Mutational analysis of an antibody Fv against a cytochrome b5 heme-binding domain

The starting design is an antibody Fv modelled against a largely helical face of a cytochrome b5 heme-binding domain-containing protein from core chlorophytes. All structures and outcomes here are computed predictions, with nothing measured in the laboratory.

Starting design: VH: QVQLVQSGAEVKKPGASVKVSCKGSGYTSTIDFIHWVRQAPGQRLEWIGEIDRYFGASYYNQKFKGRVTLTVDISASTAYMELSSLRSEDTAVYYCARESLMSDGTITIDVWGQGTLVTVSS VL: DVVMTQSPLSLPVTPGEPASISCRSSQSLLLSFGKTALNWYLQKPGQSPQLLIYGASNRFSGVPDRFSGSGSGTDFTLKISRVEAEDVGVYYCMQQLGQPPTFGQGTKVEIK

Target: MSLELTLDQLKAFDGSKPEGTIYISVKGVIYDVTSGSDFYGPGSGYHIFAGKEASRALALMSLKQEDCTGNLEGLTEAQLETLASWEAKFALKYQVVGRLLQVDAEGRAVWDYSSAAC

Binder residues are marked HC (heavy chain) or LC (light chain) and numbered sequentially along each chain; unmarked residues are the target's. CDR-H2 covers F39, Y46, M61 and L63. CDR-H1 and CDR-H3 lie along the helix bearing W86 and K89, whose end meets the light chain at A91 and L92. HC E50 forms salt bridges with K89 and K93, and HC E99 with K89. Each candidate is compared with its parent, the best design so far.

1. LC L31→D and LC L97→H replace a CDR-L1 leucine resting on L92 and a CDR-L3 leucine that grazes it. The pair is a predicted winner for binding and becomes the parent. LC D31 only brushes A91, LC H97 still grazes L92, and LC F33 gains contact with target Y31. Polar side chains may suit these edge positions, but neither mutation can be credited alone.

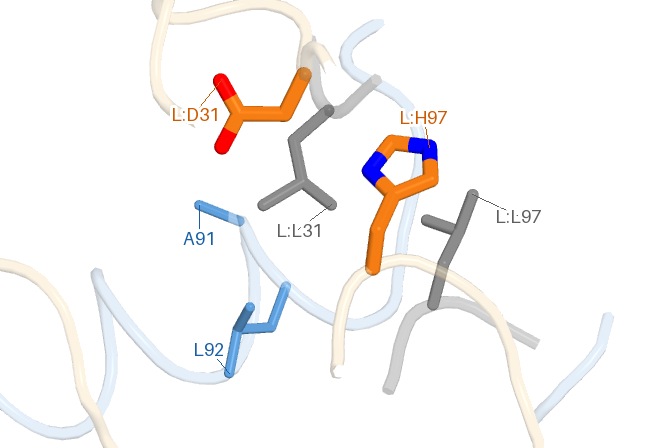
LC L31→D and LC L97→H beside A91 and L92, with old side chains gray, new ones orange and target residues blue. The close-ups each come from a single predicted structure, whose polar contacts are dashed; only those that persist from model to model count as bonds in the text.

2. HC Y59→F removes the hydroxyl from a CDR-H2 ring lying against F39 and K93. The variant is expected to bind on par with the parent and is not kept. Phenylalanine retains both contacts, suggesting that the hydroxyl is dispensable.

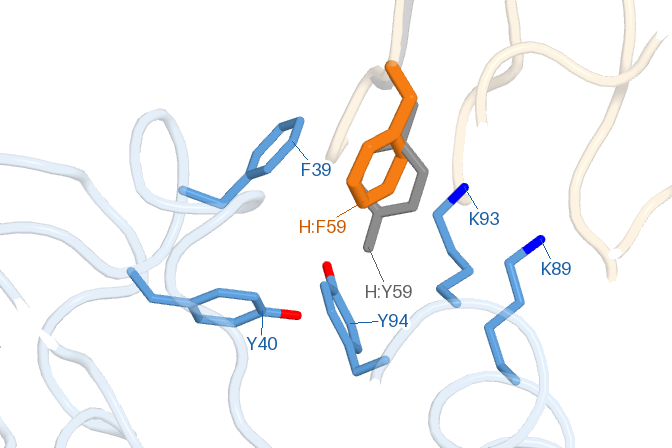
HC Y59→F with F39 and K93.

3. HC F33→L replaces a CDR-H1 ring set against W86 and K89. In the modelled complex this is a strongly affinity-reducing change, and the parent stands. The variant cannot be placed reliably. A flat ring probably covers the tryptophan and the lysine's hydrocarbon stem better than branched leucine can.

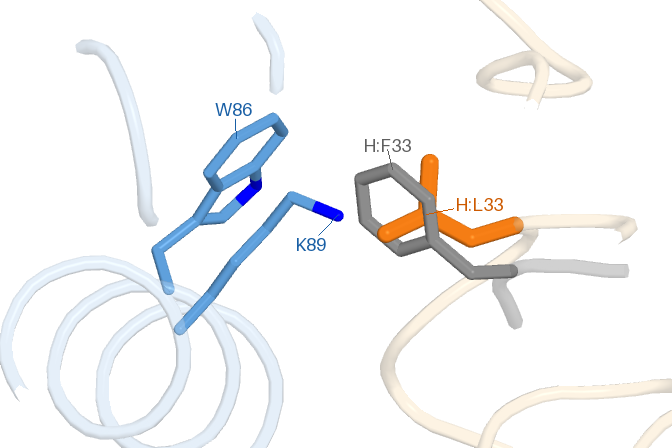
HC F33→L with W86 and K89.

4. HC I31→V shortens a CDR-H1 residue touching S85 and W86, while HC L101→Y enlarges a CDR-H3 residue touching A84. Together they leave predicted affinity about unchanged, so the parent stays. Valine keeps both neighbours and tyrosine extends to S85 and A88, but HC I107 loses K89. Gains and losses may cancel.

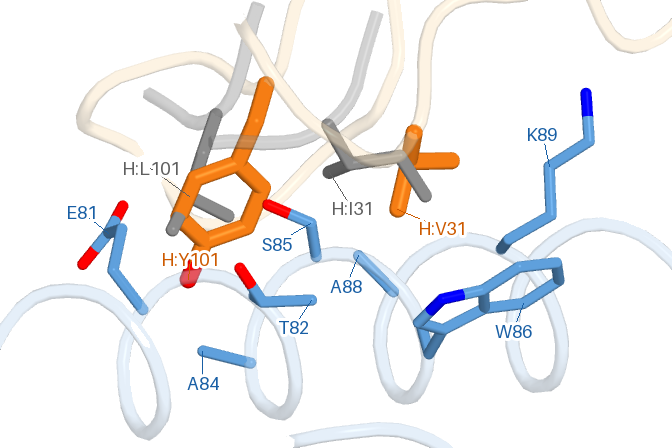
HC I31→V and HC L101→Y with A84, S85, W86 and A88.

5. LC F33→N removes a CDR-L1 ring that contacts target Y31, A91 and V96. With it, the binder is predicted to hold the target about as firmly, and the parent is retained. Asparagine keeps only A91, while LC D31 settles on A91 and L92 and LC S32 forms a backbone hydrogen bond with A91. Loss of the HC E50 salt bridge to K93 may offset this closer fit.

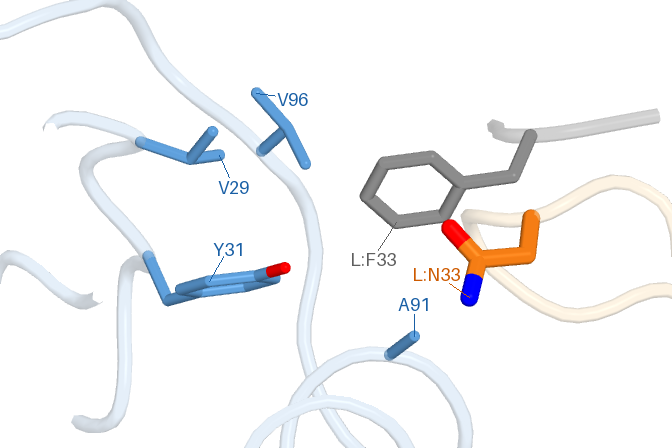
LC F33→N with target Y31, A91 and V96.

6. HC T30→N alters a CDR-H1 residue skimming M61, E81, T82 and S85, and HC Y59→W enlarges the ring on F39 and K93. Following both, the binder is expected to bind about as tightly as the parent, and neither is kept. Asparagine contacts T82 and hydrogen bonds to the A78 backbone without evident benefit. Tryptophan preserves the old contacts, suggesting room for different aromatic rings.

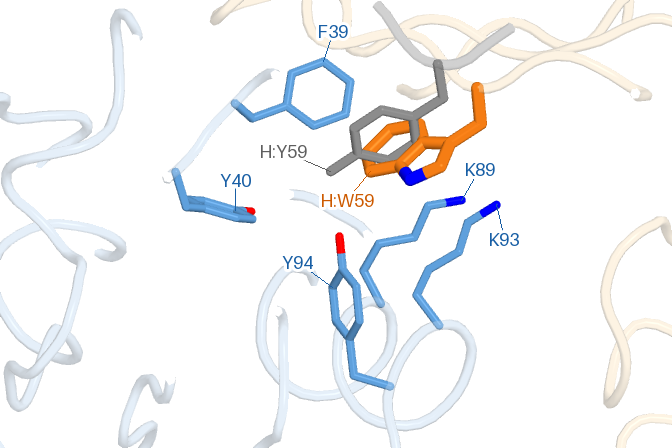
HC Y59→W with F39 and K93.

7. HC S58→W replaces a small CDR-H2 residue that scarcely reaches F39. It is a predicted loser for binding and is dropped. The indole lies against D38, where it may crowd the carboxylate or shield it from water.

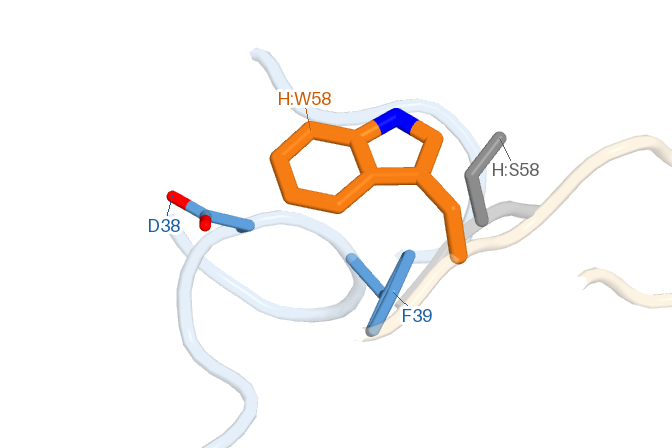
HC S58→W with D38 and F39.

8. HC I107→F changes a CDR-H3 residue seated among A88, K89 and L92. The variant is expected to bind far more weakly than the parent and is discarded. No dependable pose emerges, but the rigid ring is plausibly too large for this spot on the helix.

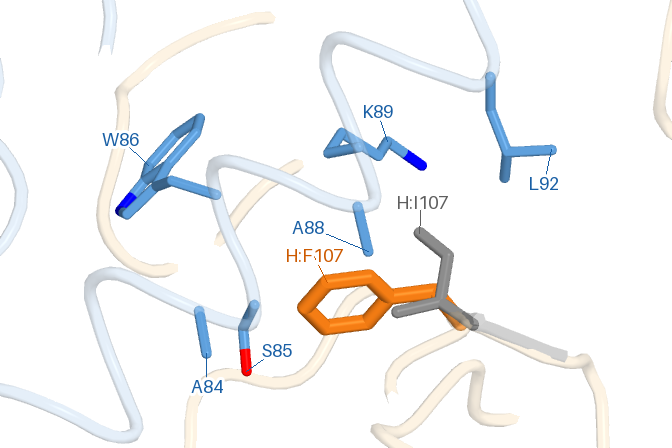
HC I107→F laid onto the parent's pose, with A88, K89 and L92.

9. LC F33→S again removes the ring on target Y31, A91 and V96. In the modelled complex this is an affinity-enhancing change, and it is carried forward. Serine hardly reaches A91, but LC D31 closes onto A91 and L92, and the backbones of LC S32 and A91 hydrogen bond. Removing the ring seems to let the loop approach. Asparagine allows the same contacts in candidate 5, so the difference may be that serine spares the K93 salt bridge.

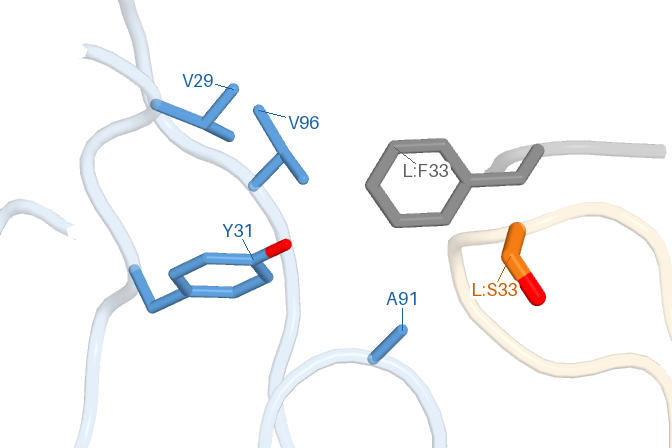
LC F33→S with target Y31, A91 and V96.

10. HC L101→Y, now alone, replaces the leucine on A84 and S85. The change increases predicted affinity and joins the parent. Tyrosine spans A84, S85 and A88, and LC Q99 gains contact with K93. These small helix residues probably offer a shallow surface for a ring. The neutral result of candidate 4 could reflect its second mutation or its different parent.

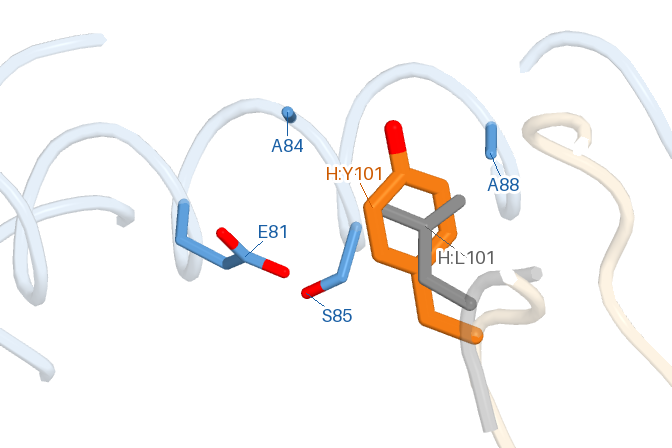
HC L101→Y with A84, S85 and A88.

11. HC I31→V trims a side chain on W86, and LC D31→G removes one on A91 and L92. With both, the binder is predicted to hold the target far less firmly, and the parent stands. Valine has no stable contact, glycine only brushes A91, and HC E99 loses its packing against K89. New contacts elsewhere, including hydrogen bonds to S35 and K93, apparently cannot compensate. Either mutation could be responsible.

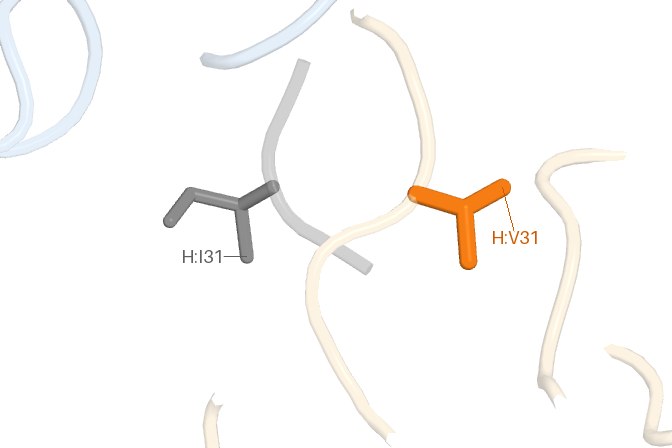
HC I31→V, with the parent laid onto the new pose and no target residue near enough to draw.

12. HC D52→E lengthens a CDR-H2 acid hydrogen bonded to Y46, and LC D31→N neutralizes the residue on A91 and L92. Following these mutations, the binder is expected to bind much less tightly, and both are dropped. Glutamate loses Y46 and merely skims M61 and W86, while asparagine grazes A91. Aspartate's length or charge may matter, though the two effects are not separated.

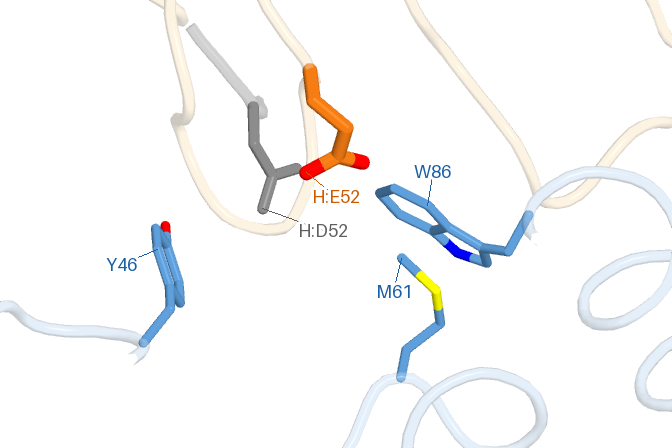
HC D52→E with Y46, M61 and W86.

13. HC F55→M replaces a CDR-H2 ring on Y46, M61 and L63, and LC A37→V enlarges a CDR-L1 residue just reaching L92. The pair is predicted to be neutral for binding and is not kept. Methionine retains the ring's partners and adds W86, valine meets L92, and HC E99 loses packing against K89. A flexible hydrophobic chain seems able to substitute for this ring.

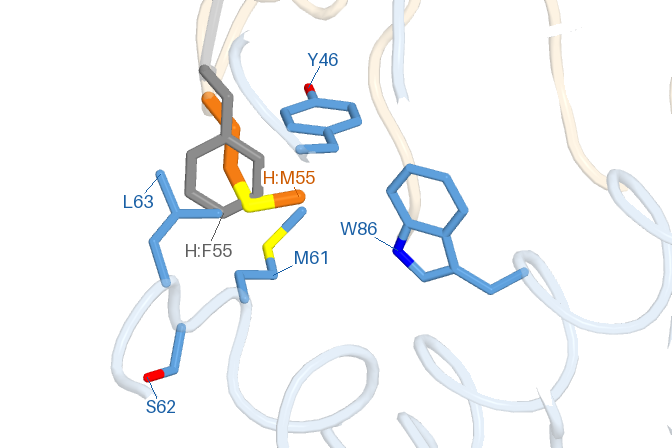
HC F55→M with Y46, M61, L63 and W86.

14. HC Y59→R exchanges the ring, now on D38 and F39, for a positive charge. The variant is expected to show far weaker binding and is discarded. Its placement is too uncertain to assign contacts. Despite the nearby acid, aromatic packing on F39 probably matters more than a possible salt bridge.

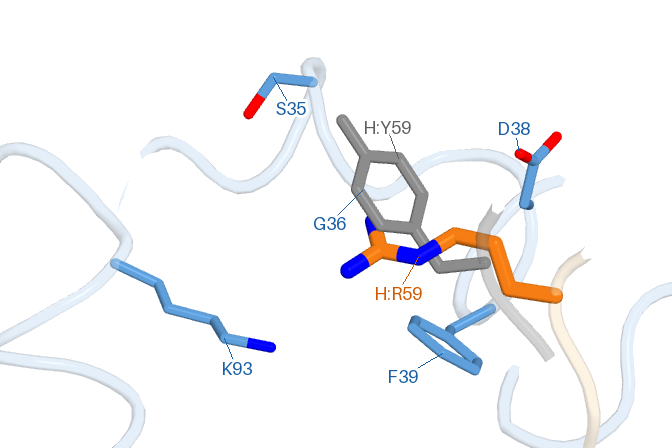
HC Y59→R with D38, F39 and K93.

15. HC Y54→V shrinks a CDR-H2 residue on M61, and LC Q99→D makes acidic a CDR-L3 residue on K93. In the modelled complex the pair is affinity-neutral, and the parent stays. Valine still reaches M61, so a ring may be unnecessary there. Aspartate makes only marginal contact with K93, which also loses its salt bridge to HC E50.

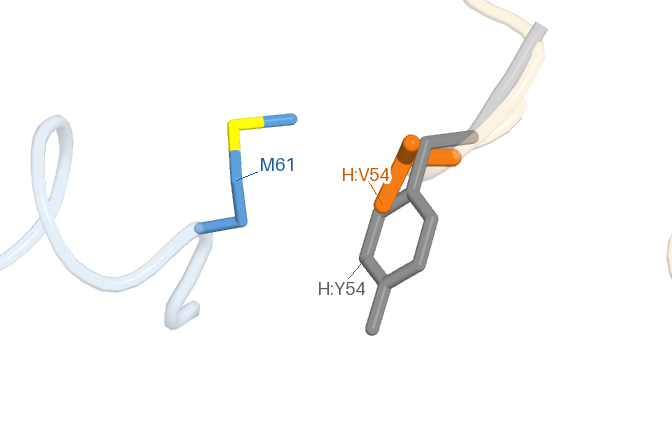
HC Y54→V with M61.

16. HC S58→F replaces the serine at the fringe of D38 and F39. The change does not appreciably alter predicted affinity and is not kept. Contacts shift elsewhere, but phenylalanine stays at the fringe. It may be tolerated because, unlike tryptophan in candidate 7, it does not press on D38, although the parents also differ.

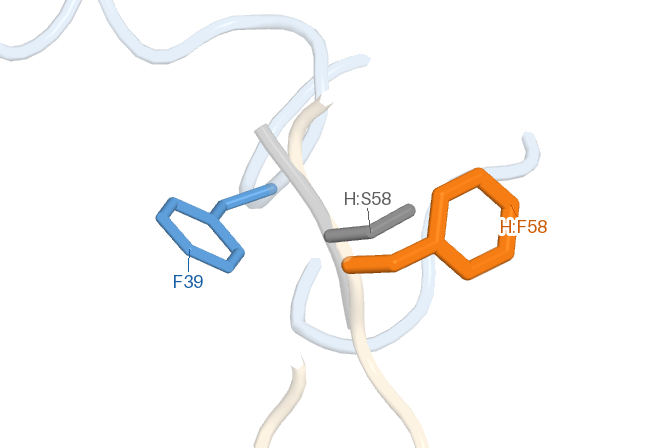
HC S58→F with F39.

17. HC A57→R enlarges a CDR-H2 residue on F39 and Y46, and HC Y59→N removes the ring on D38 and F39. With both, the binder is predicted to hold the target far less firmly, and the parent stands. Both positions keep their partners and arginine adds G45, so these contacts do not explain the loss. The missing ring would fit candidate 14, but a bulky charge beside F39 could also contribute.

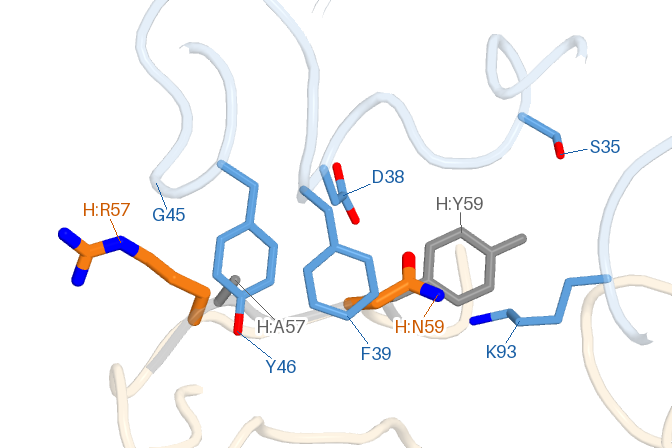
HC A57→R and HC Y59→N with D38, F39, G45 and Y46.

The best design overall is candidate 10, carrying LC L31→D, LC F33→S, LC L97→H and HC L101→Y. Its interface is modelled with confidence, and its predicted binding is far better than that of the start.

Final design: VH: QVQLVQSGAEVKKPGASVKVSCKGSGYTSTIDFIHWVRQAPGQRLEWIGEIDRYFGASYYNQKFKGRVTLTVDISASTAYMELSSLRSEDTAVYYCARESYMSDGTITIDVWGQGTLVTVSS VL: DVVMTQSPLSLPVTPGEPASISCRSSQSLLDSSGKTALNWYLQKPGQSPQLLIYGASNRFSGVPDRFSGSGSGTDFTLKISRVEAEDVGVYYCMQQHGQPPTFGQGTKVEIK

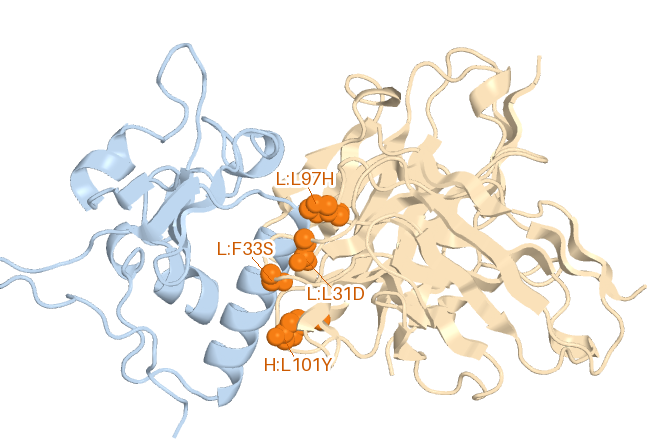
The final complex, with the target pale blue, the binder pale orange and side chains that differ from the start as orange spheres.

The predictions favor aromatic rings at HC 33 against W86 and K89, at HC 59 against F39, and at HC 101 across A84, S85 and A88. They favor isoleucine over phenylalanine at HC 107, beside A88 and L92. The best model also keeps HC I31 on W86, HC D52 bonded to Y46, a hydrophobic HC 55, and salt bridges from HC E50 and HC E99 to K89, though none is tested alone. In the light chain, serine at LC 33 appears to let LC D31 and LC S32 close onto the helix end, where LC H97 hydrogen bonds to the L92 backbone. The predictions disfavor leucine at HC 33, arginine at HC 59 and tryptophan at HC 58. On paired evidence only, they also caution against replacing LC D31 or placing arginine at HC 57.